# Design review: a minibinder for 4-carboxymuconolactone decarboxylase

The binder covers a surface of 4-carboxymuconolactone decarboxylase formed by several helices and their adjoining loops. An 83-residue minibinder, it lays its second helix across this surface, with the following loop alongside. All structures and binding outcomes here are computed predictions, with no affinity measurements behind them.

Target sequence: MDENQRYQEGLNVRRAVLGETHVQRSLENITPFNGEFQEMITRHAWGDIWTRPGLSRHTRSLITIAMLIGMNREGELRLHLRAAKNNGVSRDEIKEVLMQSAIYCGIPAANASFHLAESVWDELGVESL

Starting binder: SREKQERLVSAALQAYEALAADPGDPERRERLQDVAWVYANENGMPGLNLNDPAGVEAVLDEMERKHPAFLEERHPRYLALRR

Predicted complex (target, then binder):
């Protein structure tokens, strides 16, 4: 399998999922220190996992949000909540993931994630102006 | 509320006008997509993929259908551009 081809496919998927502005900023922030790690992410997370036909991007987005709630990764969760518009994910579907997470991740994590999601919606609708 | 709806509509139409002035700017495109997504979720249009231009167009069409007097009164520049 061609590693350059996997990288280019991964970059296309990364842009489609996370948005061009975010990916452009990430590419601009590559350094000699982190460059190999960033290429590995693009090849394997985006070029290998997110490209697998077994689940749609829509489903993968919801699963990723659920995992990030459980891992208490606020920055990454915010990123993937903003990415919902790129994957056909609705706000009501995210609410279902948040409700599910109360049972399997715990009430405090779910409550924090509800607040985070609401702050993201506010930013998208009004505060980002 | 009506007030919140009108603020979302105004934000989307201003984002549309800003994008029309610099169509290659991904930040302006993404701003329009962001506001459109929020409006869609609040107005019975969930699950749109806003990377697809058809998704954004569907939201703009719905705003025009639901808020015709508001657009004519407050956003004539947007209406001129939409032609």
């Amino acid at each position: 399998m061609d590693e350059n081809q996997r990288y280019q496919e991964g970059l296309n998927v990364r842009r489609a999922v996370l948005g061009e502005t975010h990916v452009q900023r990430s590419l601009e922030n590559i350094t000699p220190f982190n460059g190999e790690f960033q290429e590995m992410i693009t090849r394997h997370a985006w070029g290998d996992i997110w490209t697998r036909p077994g689940l749609s991007r829509h489903t993968r987005s919801l699963i990723t949000i659920a995992m990030l709630i459980g891992m208490n990764r606020e920055g990454e969760l915010r990123l993937h909540l903003r990415a919902a518009k790129n994957n056909g994910v609705s706000r009501d579907e995210i609410k279902e993931v948040l409700m599910q997470s109360a049972i399997y991740c715990g009430i405090p994590a779910a409550n924090a994630s509800f607040h985070l999601a609401e702050s993201v919606w506010d930013e998208l609708g009004v505060e980002s102006l | 509320s009506r007030e919140k709806q009108e603020r979302l509509v105004s934000a989307a139409l201003q984002a549309y006008e800003a994008l029309a002035a610099d169509p290659g700017d991904p930040e302006r495109r993404e701003r329009l997509q962001d506001v459109a997504w929020v409006y869609a979720n609040e107005n019975g249009m969930p699950g749109l993929n806003l990377n697809d231009p058809a998704g954004v167009e569907a939201v703009l069409d719905e705003m025009e259908r639901k808020h015709p007097a508001f657009l004519e009164e407050r956003h004539p520049r947007y209406l001129a551009l939409r032609r």

Each mutant is built from and compared with the template, meaning the best design up to that point.

## 1. P46G

Binder Pro46, in the loop after helix 2, only grazes target Ser90. In terms of binding, P46G is a predicted improvement over the template, and it is carried forward. Glycine makes the same faint contact, so the interface offers no explanation; a more flexible loop may settle more easily.

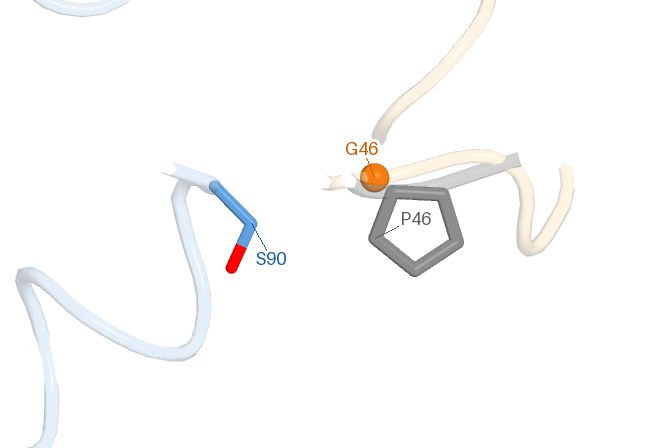
P46G near target Ser90, with the old side chain gray, the new one orange and target residues blue. Each close-up shows one of several predicted models, with close polar atoms joined by dashes; a bond that most other predictions lack is treated as absent in the text.

## 2. E30Q

Binder Glu30, on helix 2, hydrogen-bonds to the backbone of target Glu20 and Thr21, and also bonds to and packs against the Thr21 side chain. Engineered into the template, E30Q is predicted to loosen binding greatly. No reliable binding mode emerges. A neutral amide probably accepts backbone hydrogen bonds less well than a carboxylate.

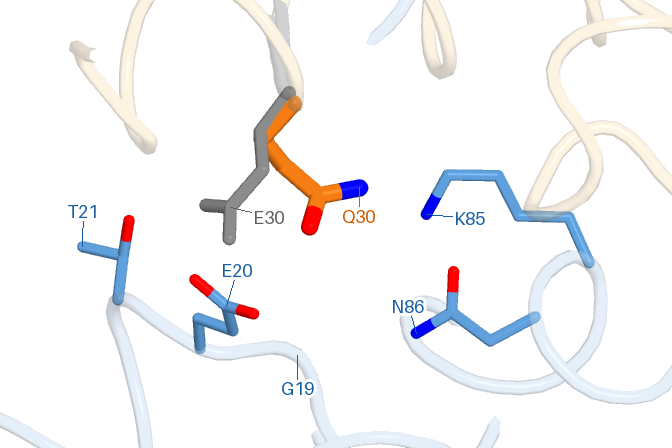
E30Q with target Gly19, Glu20, Thr21 and Lys85.

## 3. P26D, E27K and L48E

Binder Pro26 and Glu27, early in helix 2, both brush target Thr21, and Pro26 also brushes Glu20. In the binder's loop, Leu48 skims target Lys85 and Gly88. For binding, this trio is predicted to be detrimental.

Lys27 packs against Thr21 and Glu48 stays peripheral, while Asp26 presses a negative charge against target Glu20. Binder Arg29 loses its salt bridge to that glutamate, and binder Trp37 loses contact with target Ala84. Repulsion is a plausible cause, though no substitution is tested alone.

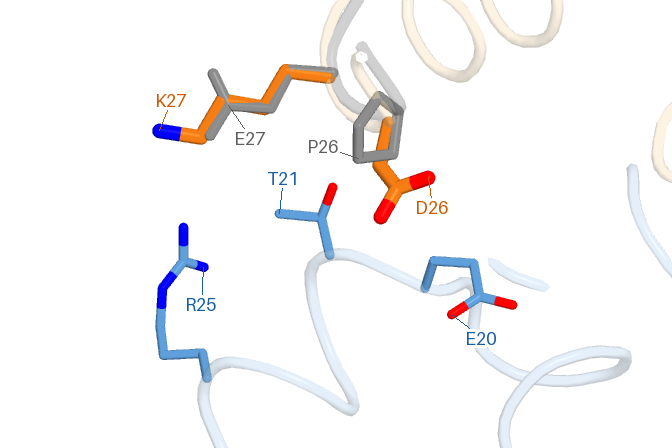
P26D and E27K with target Glu20, Thr21 and Arg25.

## 4. E42Y

Binder Glu42, late in helix 2, forms a salt bridge with target Arg91. If E42Y is made, binding is expected to be much poorer. The complex cannot be modelled with confidence, perhaps because a bulky neutral ring cannot replace the charge pair.

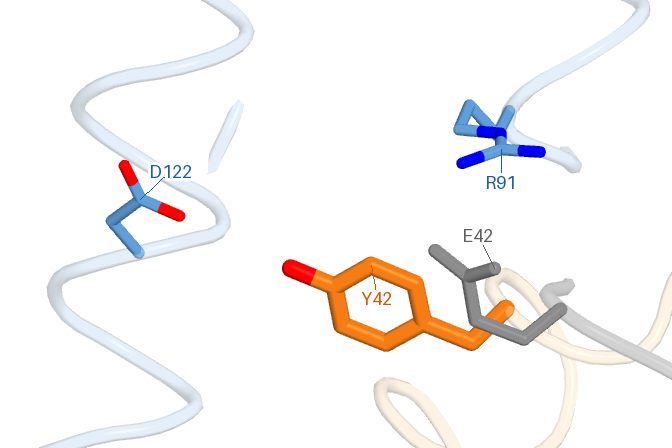
E42Y with target Arg91 and Asp122.

## 5. V35A

Binder Val35, midway along helix 2, makes only marginal contact with target Leu124. In terms of binding, V35A is a large predicted step backward from the template. Its placement on the target becomes uncertain. So faint a contact hardly explains this, but nonpolar bulk here may support the interface edge.

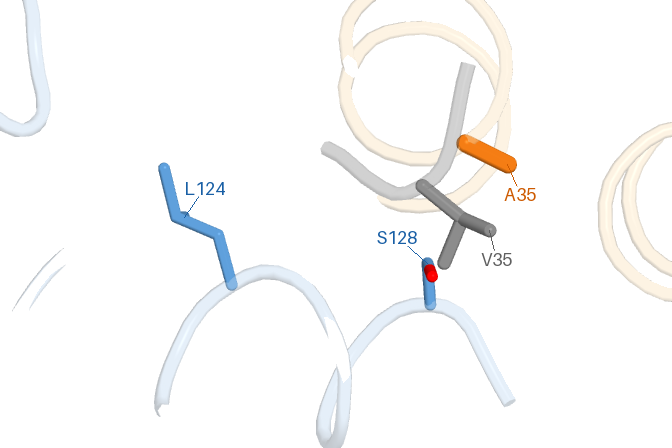
V35A with target Leu124 and Ser128.

## 6. E30K

This substitution puts a positive charge at binder Glu30, the hydrogen-bond partner of target Glu20 and Thr21. Engineered into the template, E30K is predicted to weaken binding severely. No dependable pose is found. Lysine's side chain cannot accept hydrogen bonds, which this site appears to require.

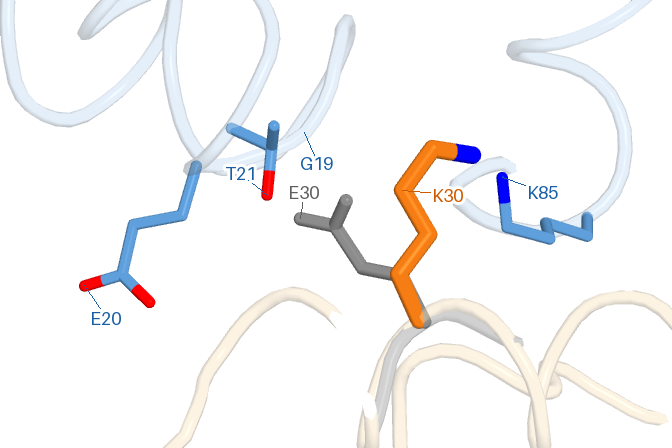
E30K overlaid on the template's pose, with target Gly19, Glu20 and Thr21.

## 7. W37K

Binder Trp37, on helix 2, lies against target Ala84, Lys85, Ser90, Arg91, Trp121 and Leu124, and hydrogen-bonds to the Val89 backbone. For binding, W37K is predicted to be highly detrimental. The mutant has no convincing docked position. Lysine presumably cannot fill the space of the indole ring, and it brings positive charge to an already basic patch.

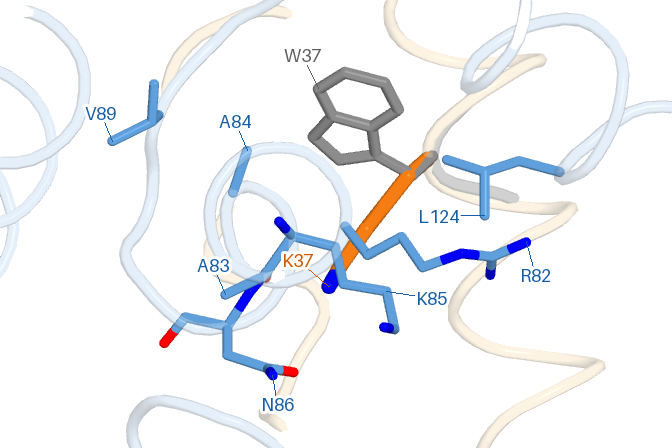
W37K overlaid on the template's pose, with target Ala84, Lys85, Val89 and Leu124.

## 8. N41E

Binder Asn41, a helical turn further on, packs against target Arg91 and hydrogen-bonds with it through the backbones of both residues. If N41E is made, binding is expected to be far poorer.

Glu41 packs on target Ser90 and Arg91 and still bonds to the Arg91 backbone, but the bond from its own backbone disappears. Binder Trp37 loses target Ala84 and Val89, and binder Gln33 loses Lys85. The longer side chain may unseat the neighbouring stretch of helix.

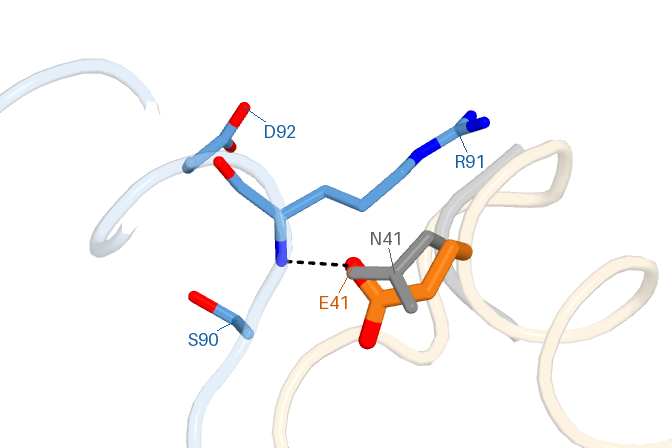
N41E with target Ser90, Arg91 and Asp92.

## 9. D34E, L48T and N49Y

Binder Asp34, on helix 2, forms a salt bridge with target Lys85 and packs against it and Leu124. In the binder's loop, Leu48 skims target Lys85 and Gly88, and Asn49 hydrogen-bonds to the target's Asn86 backbone. In terms of binding, the combination is a major predicted setback.

Glu34 retains only the Lys85 packing, and Thr48 remains marginal. Tyr49 reaches target Arg57, Asn87, Gly88 and the His58 backbone, while binder Val38 slides from target Leu124 to Val126 and Leu129. The new contacts apparently fail to offset those lost, although no single substitution can be blamed.

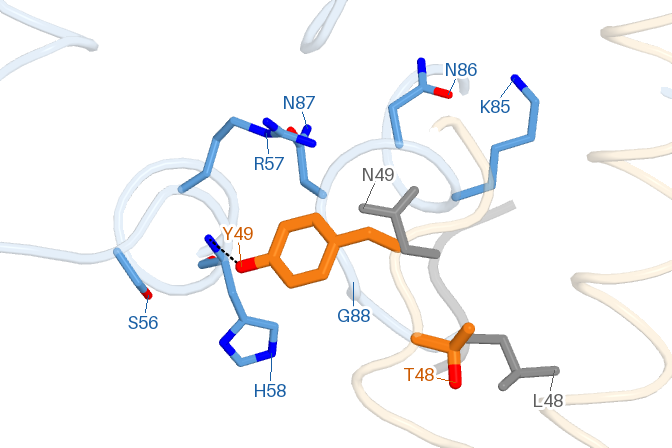
N49Y and L48T with target Arg57, His58, Asn86, Asn87 and Gly88.

## 10. E27F, R29S and E42Q

On binder helix 2, Glu27 brushes target Thr21, while Arg29 and Glu42 form salt bridges with target Glu20 and Arg91, respectively. Engineered into the template, these substitutions are predicted to loosen binding sharply. The binding mode is unresolved. Removing charge pairs from both ends of the helix is a likely reason, but the individual effects cannot be separated.

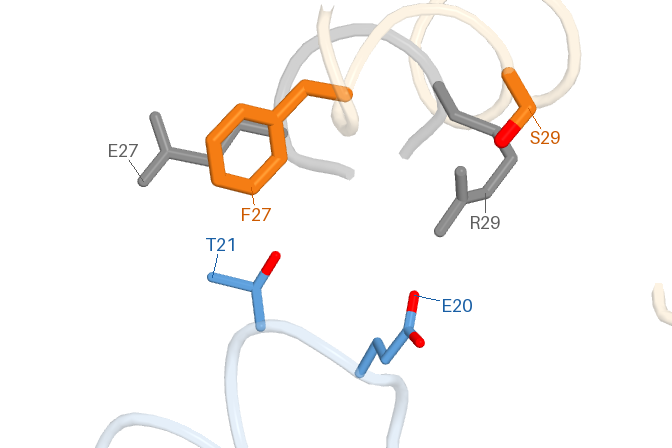
E27F and R29S overlaid on the template's pose, with target Glu20 and Thr21.

## 11. E30L

Here a nonpolar residue replaces binder Glu30, which bonds to target Glu20 and Thr21. For binding, E30L is predicted to be very harmful. Again no trustworthy complex results. Leucine could offer packing, but would likely leave the target's backbone groups without a partner.

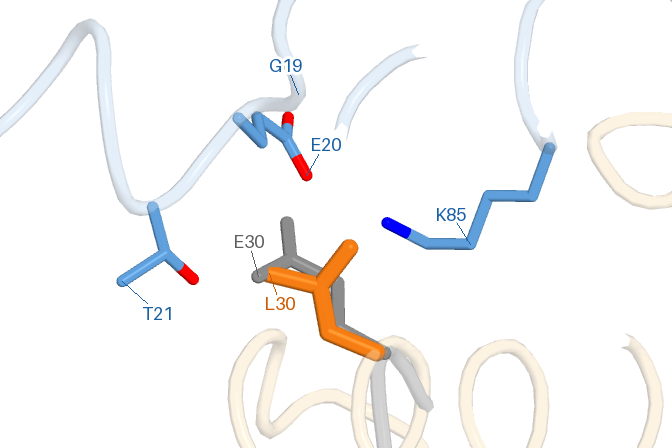
E30L overlaid on the template's pose, with target Gly19, Glu20 and Thr21.

## 12. D34T

Binder Asp34 pairs with the charge of target Lys85 and packs against Leu124. If D34T is made, binding is expected to be much poorer.

Thr34 keeps only the Leu124 contact, and the binder shifts. Its Glu30 leaves the target's Glu20 and Thr21 backbone to pair with Arg82 and Lys85, and its Arg29 loses target Glu20. The basic patch seems to recruit another acid at the expense of that acid's original bonds.

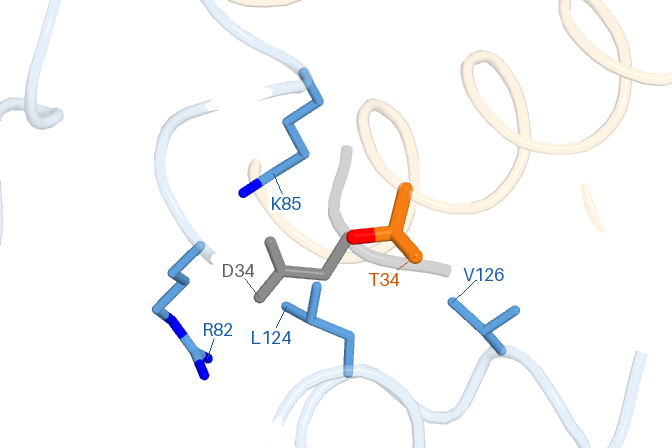
D34T with target Arg82, Lys85 and Leu124.

## 13. V35K

Binder Val35, in light contact with target Leu124, becomes a long, charged residue. In terms of binding, V35K is predicted to fall far behind the template.

Lys35 hydrogen-bonds to the Leu124 backbone, but binder Arg31 loses its own bond there, and binder Leu50 stops packing on target Lys85. The lysine may simply compete with Arg31, at a position better suited to a nonpolar group.

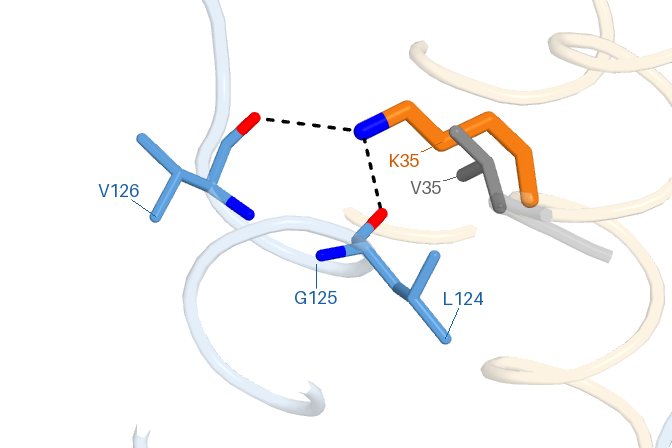
V35K with target Leu124, Gly125 and Val126.

## 14. L50R

Binder Leu50, in the loop, packs against target Lys85 and shares a backbone-to-backbone hydrogen bond with it. Engineered into the template, L50R is predicted to weaken binding greatly. The mutant cannot be placed reliably. A large cation beside Lys85 may push the loop away.

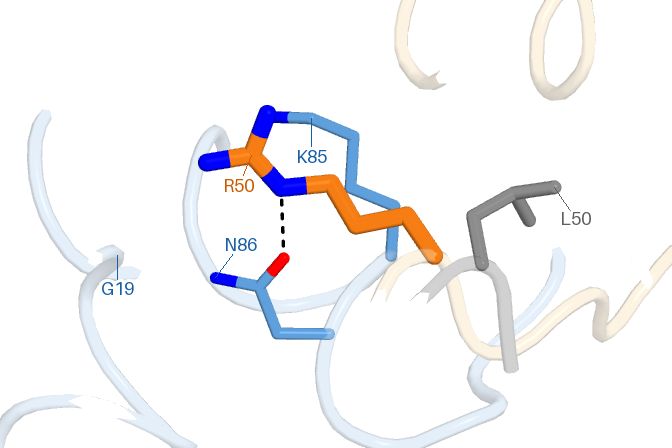
L50R with target Gly19, Lys85 and Asn86.

## 15. V35L

Binder Val35, at the fringe of target Leu124, gains one carbon. For binding, V35L is predicted to be beneficial, and it joins the template.

Leu35 packs against target Gly125, and binder Arg7 on helix 1 gains a hydrogen bond to the target's Val126 backbone. Taken with the alanine and lysine mutants, this suggests that the position needs reach without charge.

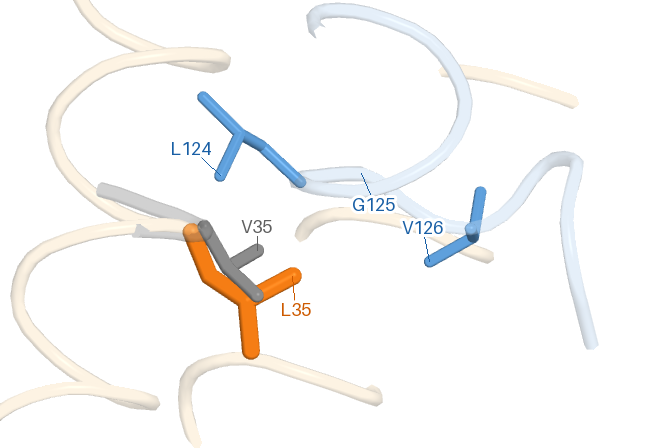
V35L with target Leu124, Gly125 and Val126.

## 16. K4A, R31A and N51G

Binder Lys4, on helix 1, forms a salt bridge with target Glu127. Binder Arg31, on helix 2, bonds to the backbone of target Leu124 and Gly125. In the binder's loop, Asn51 bonds to the target's Ala16 backbone and packs against Asn86. If all three substitutions are made, binding is expected to be far poorer.

No credible pose remains. Stripping polar contacts from separate parts of the interface probably accounts for this, though each one's share is unknown.

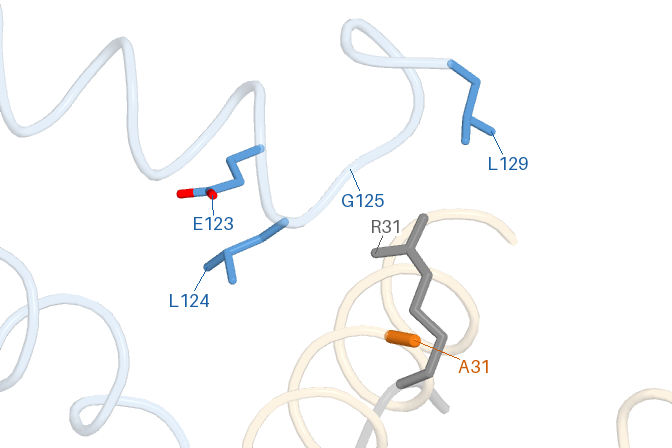
R31A overlaid on the template's pose, with target Glu123, Leu124 and Gly125.

## 17. L13M, A36L and N49A

Binder Leu13 on helix 1 and Ala36 on helix 2 have no persistent target contacts, while the loop's Asn49 bonds to the backbone of target Asn86. In terms of binding, the set is a predicted step forward, and all three substitutions enter the template.

Met13 and Leu36 still make no steady contact, and Ala49 only skims target Lys85, Asn86 and Gly88. Binder Asn51 now bonds to the Asn86 backbone, while binder Leu50 loses its packing on Lys85. The gain could come from this loop rearrangement or from packing within the binder; no substitution can be credited alone.

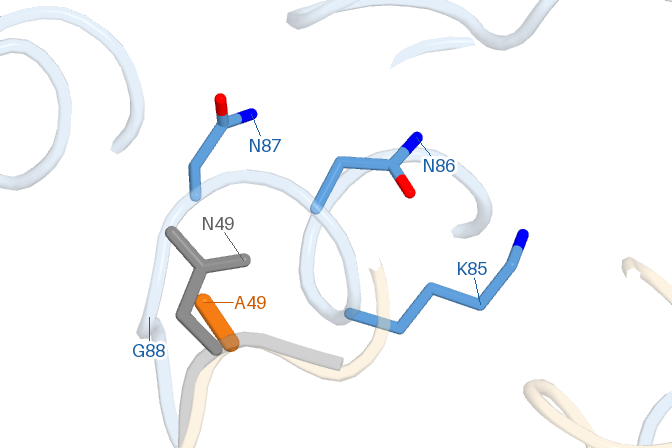
N49A with target Lys85, Asn86, Asn87 and Gly88.

## 18. E30Q

This substitution returns on the updated template, where binder Glu30 still bonds to target Glu20 and Thr21. Engineered into this background, E30Q is predicted to loosen binding, though less drastically than before.

Gln30 keeps the packing and side-chain hydrogen bond with Thr21 but loses both backbone bonds. This supports the inference that the target's backbone wants a carboxylate here.

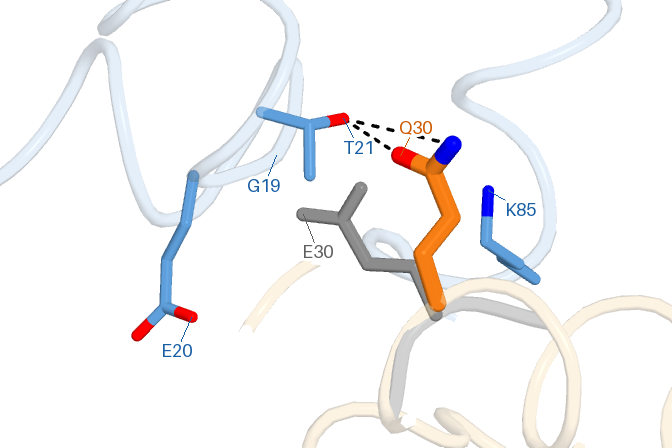
E30Q with target Gly19, Glu20, Thr21 and Lys85.

## 19. L50W

Binder Leu50 now holds target Lys85 through its backbone hydrogen bond alone. For binding, L50W is predicted to be strongly detrimental.

Trp50 packs against Lys85, but the backbone bond disappears. Binder Gln33, Asp34 and Trp37 also lose contacts with target Lys85, Arg82 and Ala84, respectively. Like arginine, tryptophan may be too large for the loop to sit properly.

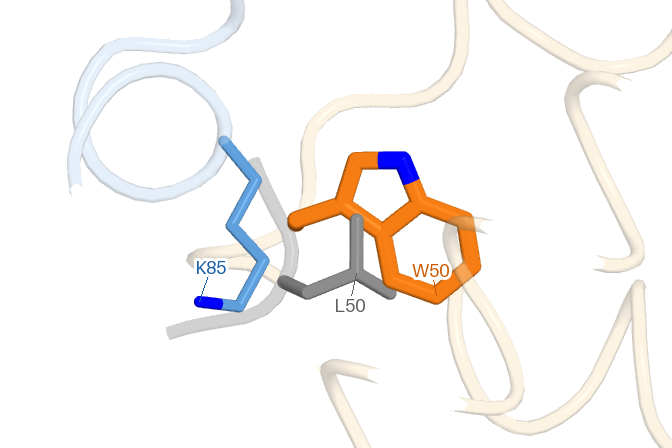
L50W with target Lys85.

## What the target wants

The best design is mutant 17, which carries L13M, V35L, A36L, P46G and N49A. It is predicted to bind far better than the starting design, with a confidently modelled interface.

Final binder: SREKQERLVSAAMQAYEALAADPGDPERRERLQDLLWVYANENGMGGLALNDPAGVEAVLDEMERKHPAFLEERHPRYLALRR

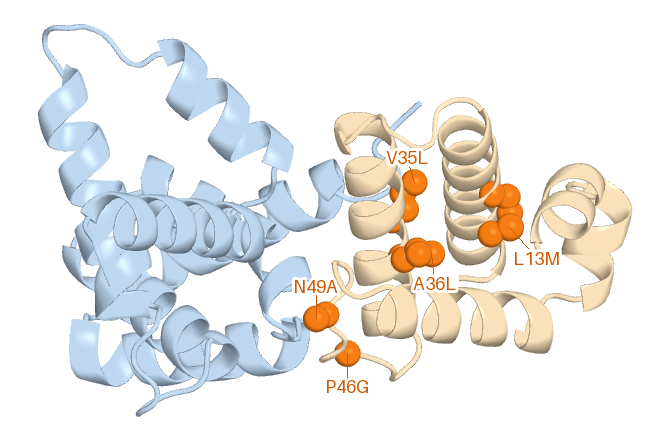
The final complex, with the target pale blue, the binder pale orange and side chains that differ from the start as orange spheres.

The predictions favor an interface built on binder helix 2. Trp37 supplies a broad aromatic surface between target Lys85, Arg91, Trp121 and Leu124. Around it, they favor acidic side chains: Glu30 for the target's Glu20 and Thr21 backbone, Asp34 for target Arg82 and Lys85, and Glu42 for target Arg91. Binder position 41 prefers the compact Asn to Glu, and position 35 prefers the nonpolar reach of Leu toward target Gly125.

In the binder's loop, the predictions favor Gly46 and a moderately sized Leu50 that preserves the backbone bond to target Lys85. Binder Arg29, Arg31 and Asn51 also look worth keeping, although they are only replaced in combinations.

The changes to avoid are removing the binder's interface carboxylates, replacing Trp37, shrinking or charging position 35, enlarging position 50 and, more tentatively, placing an acid beside target Glu20. In these models, a new contact rarely pays when it displaces an established one.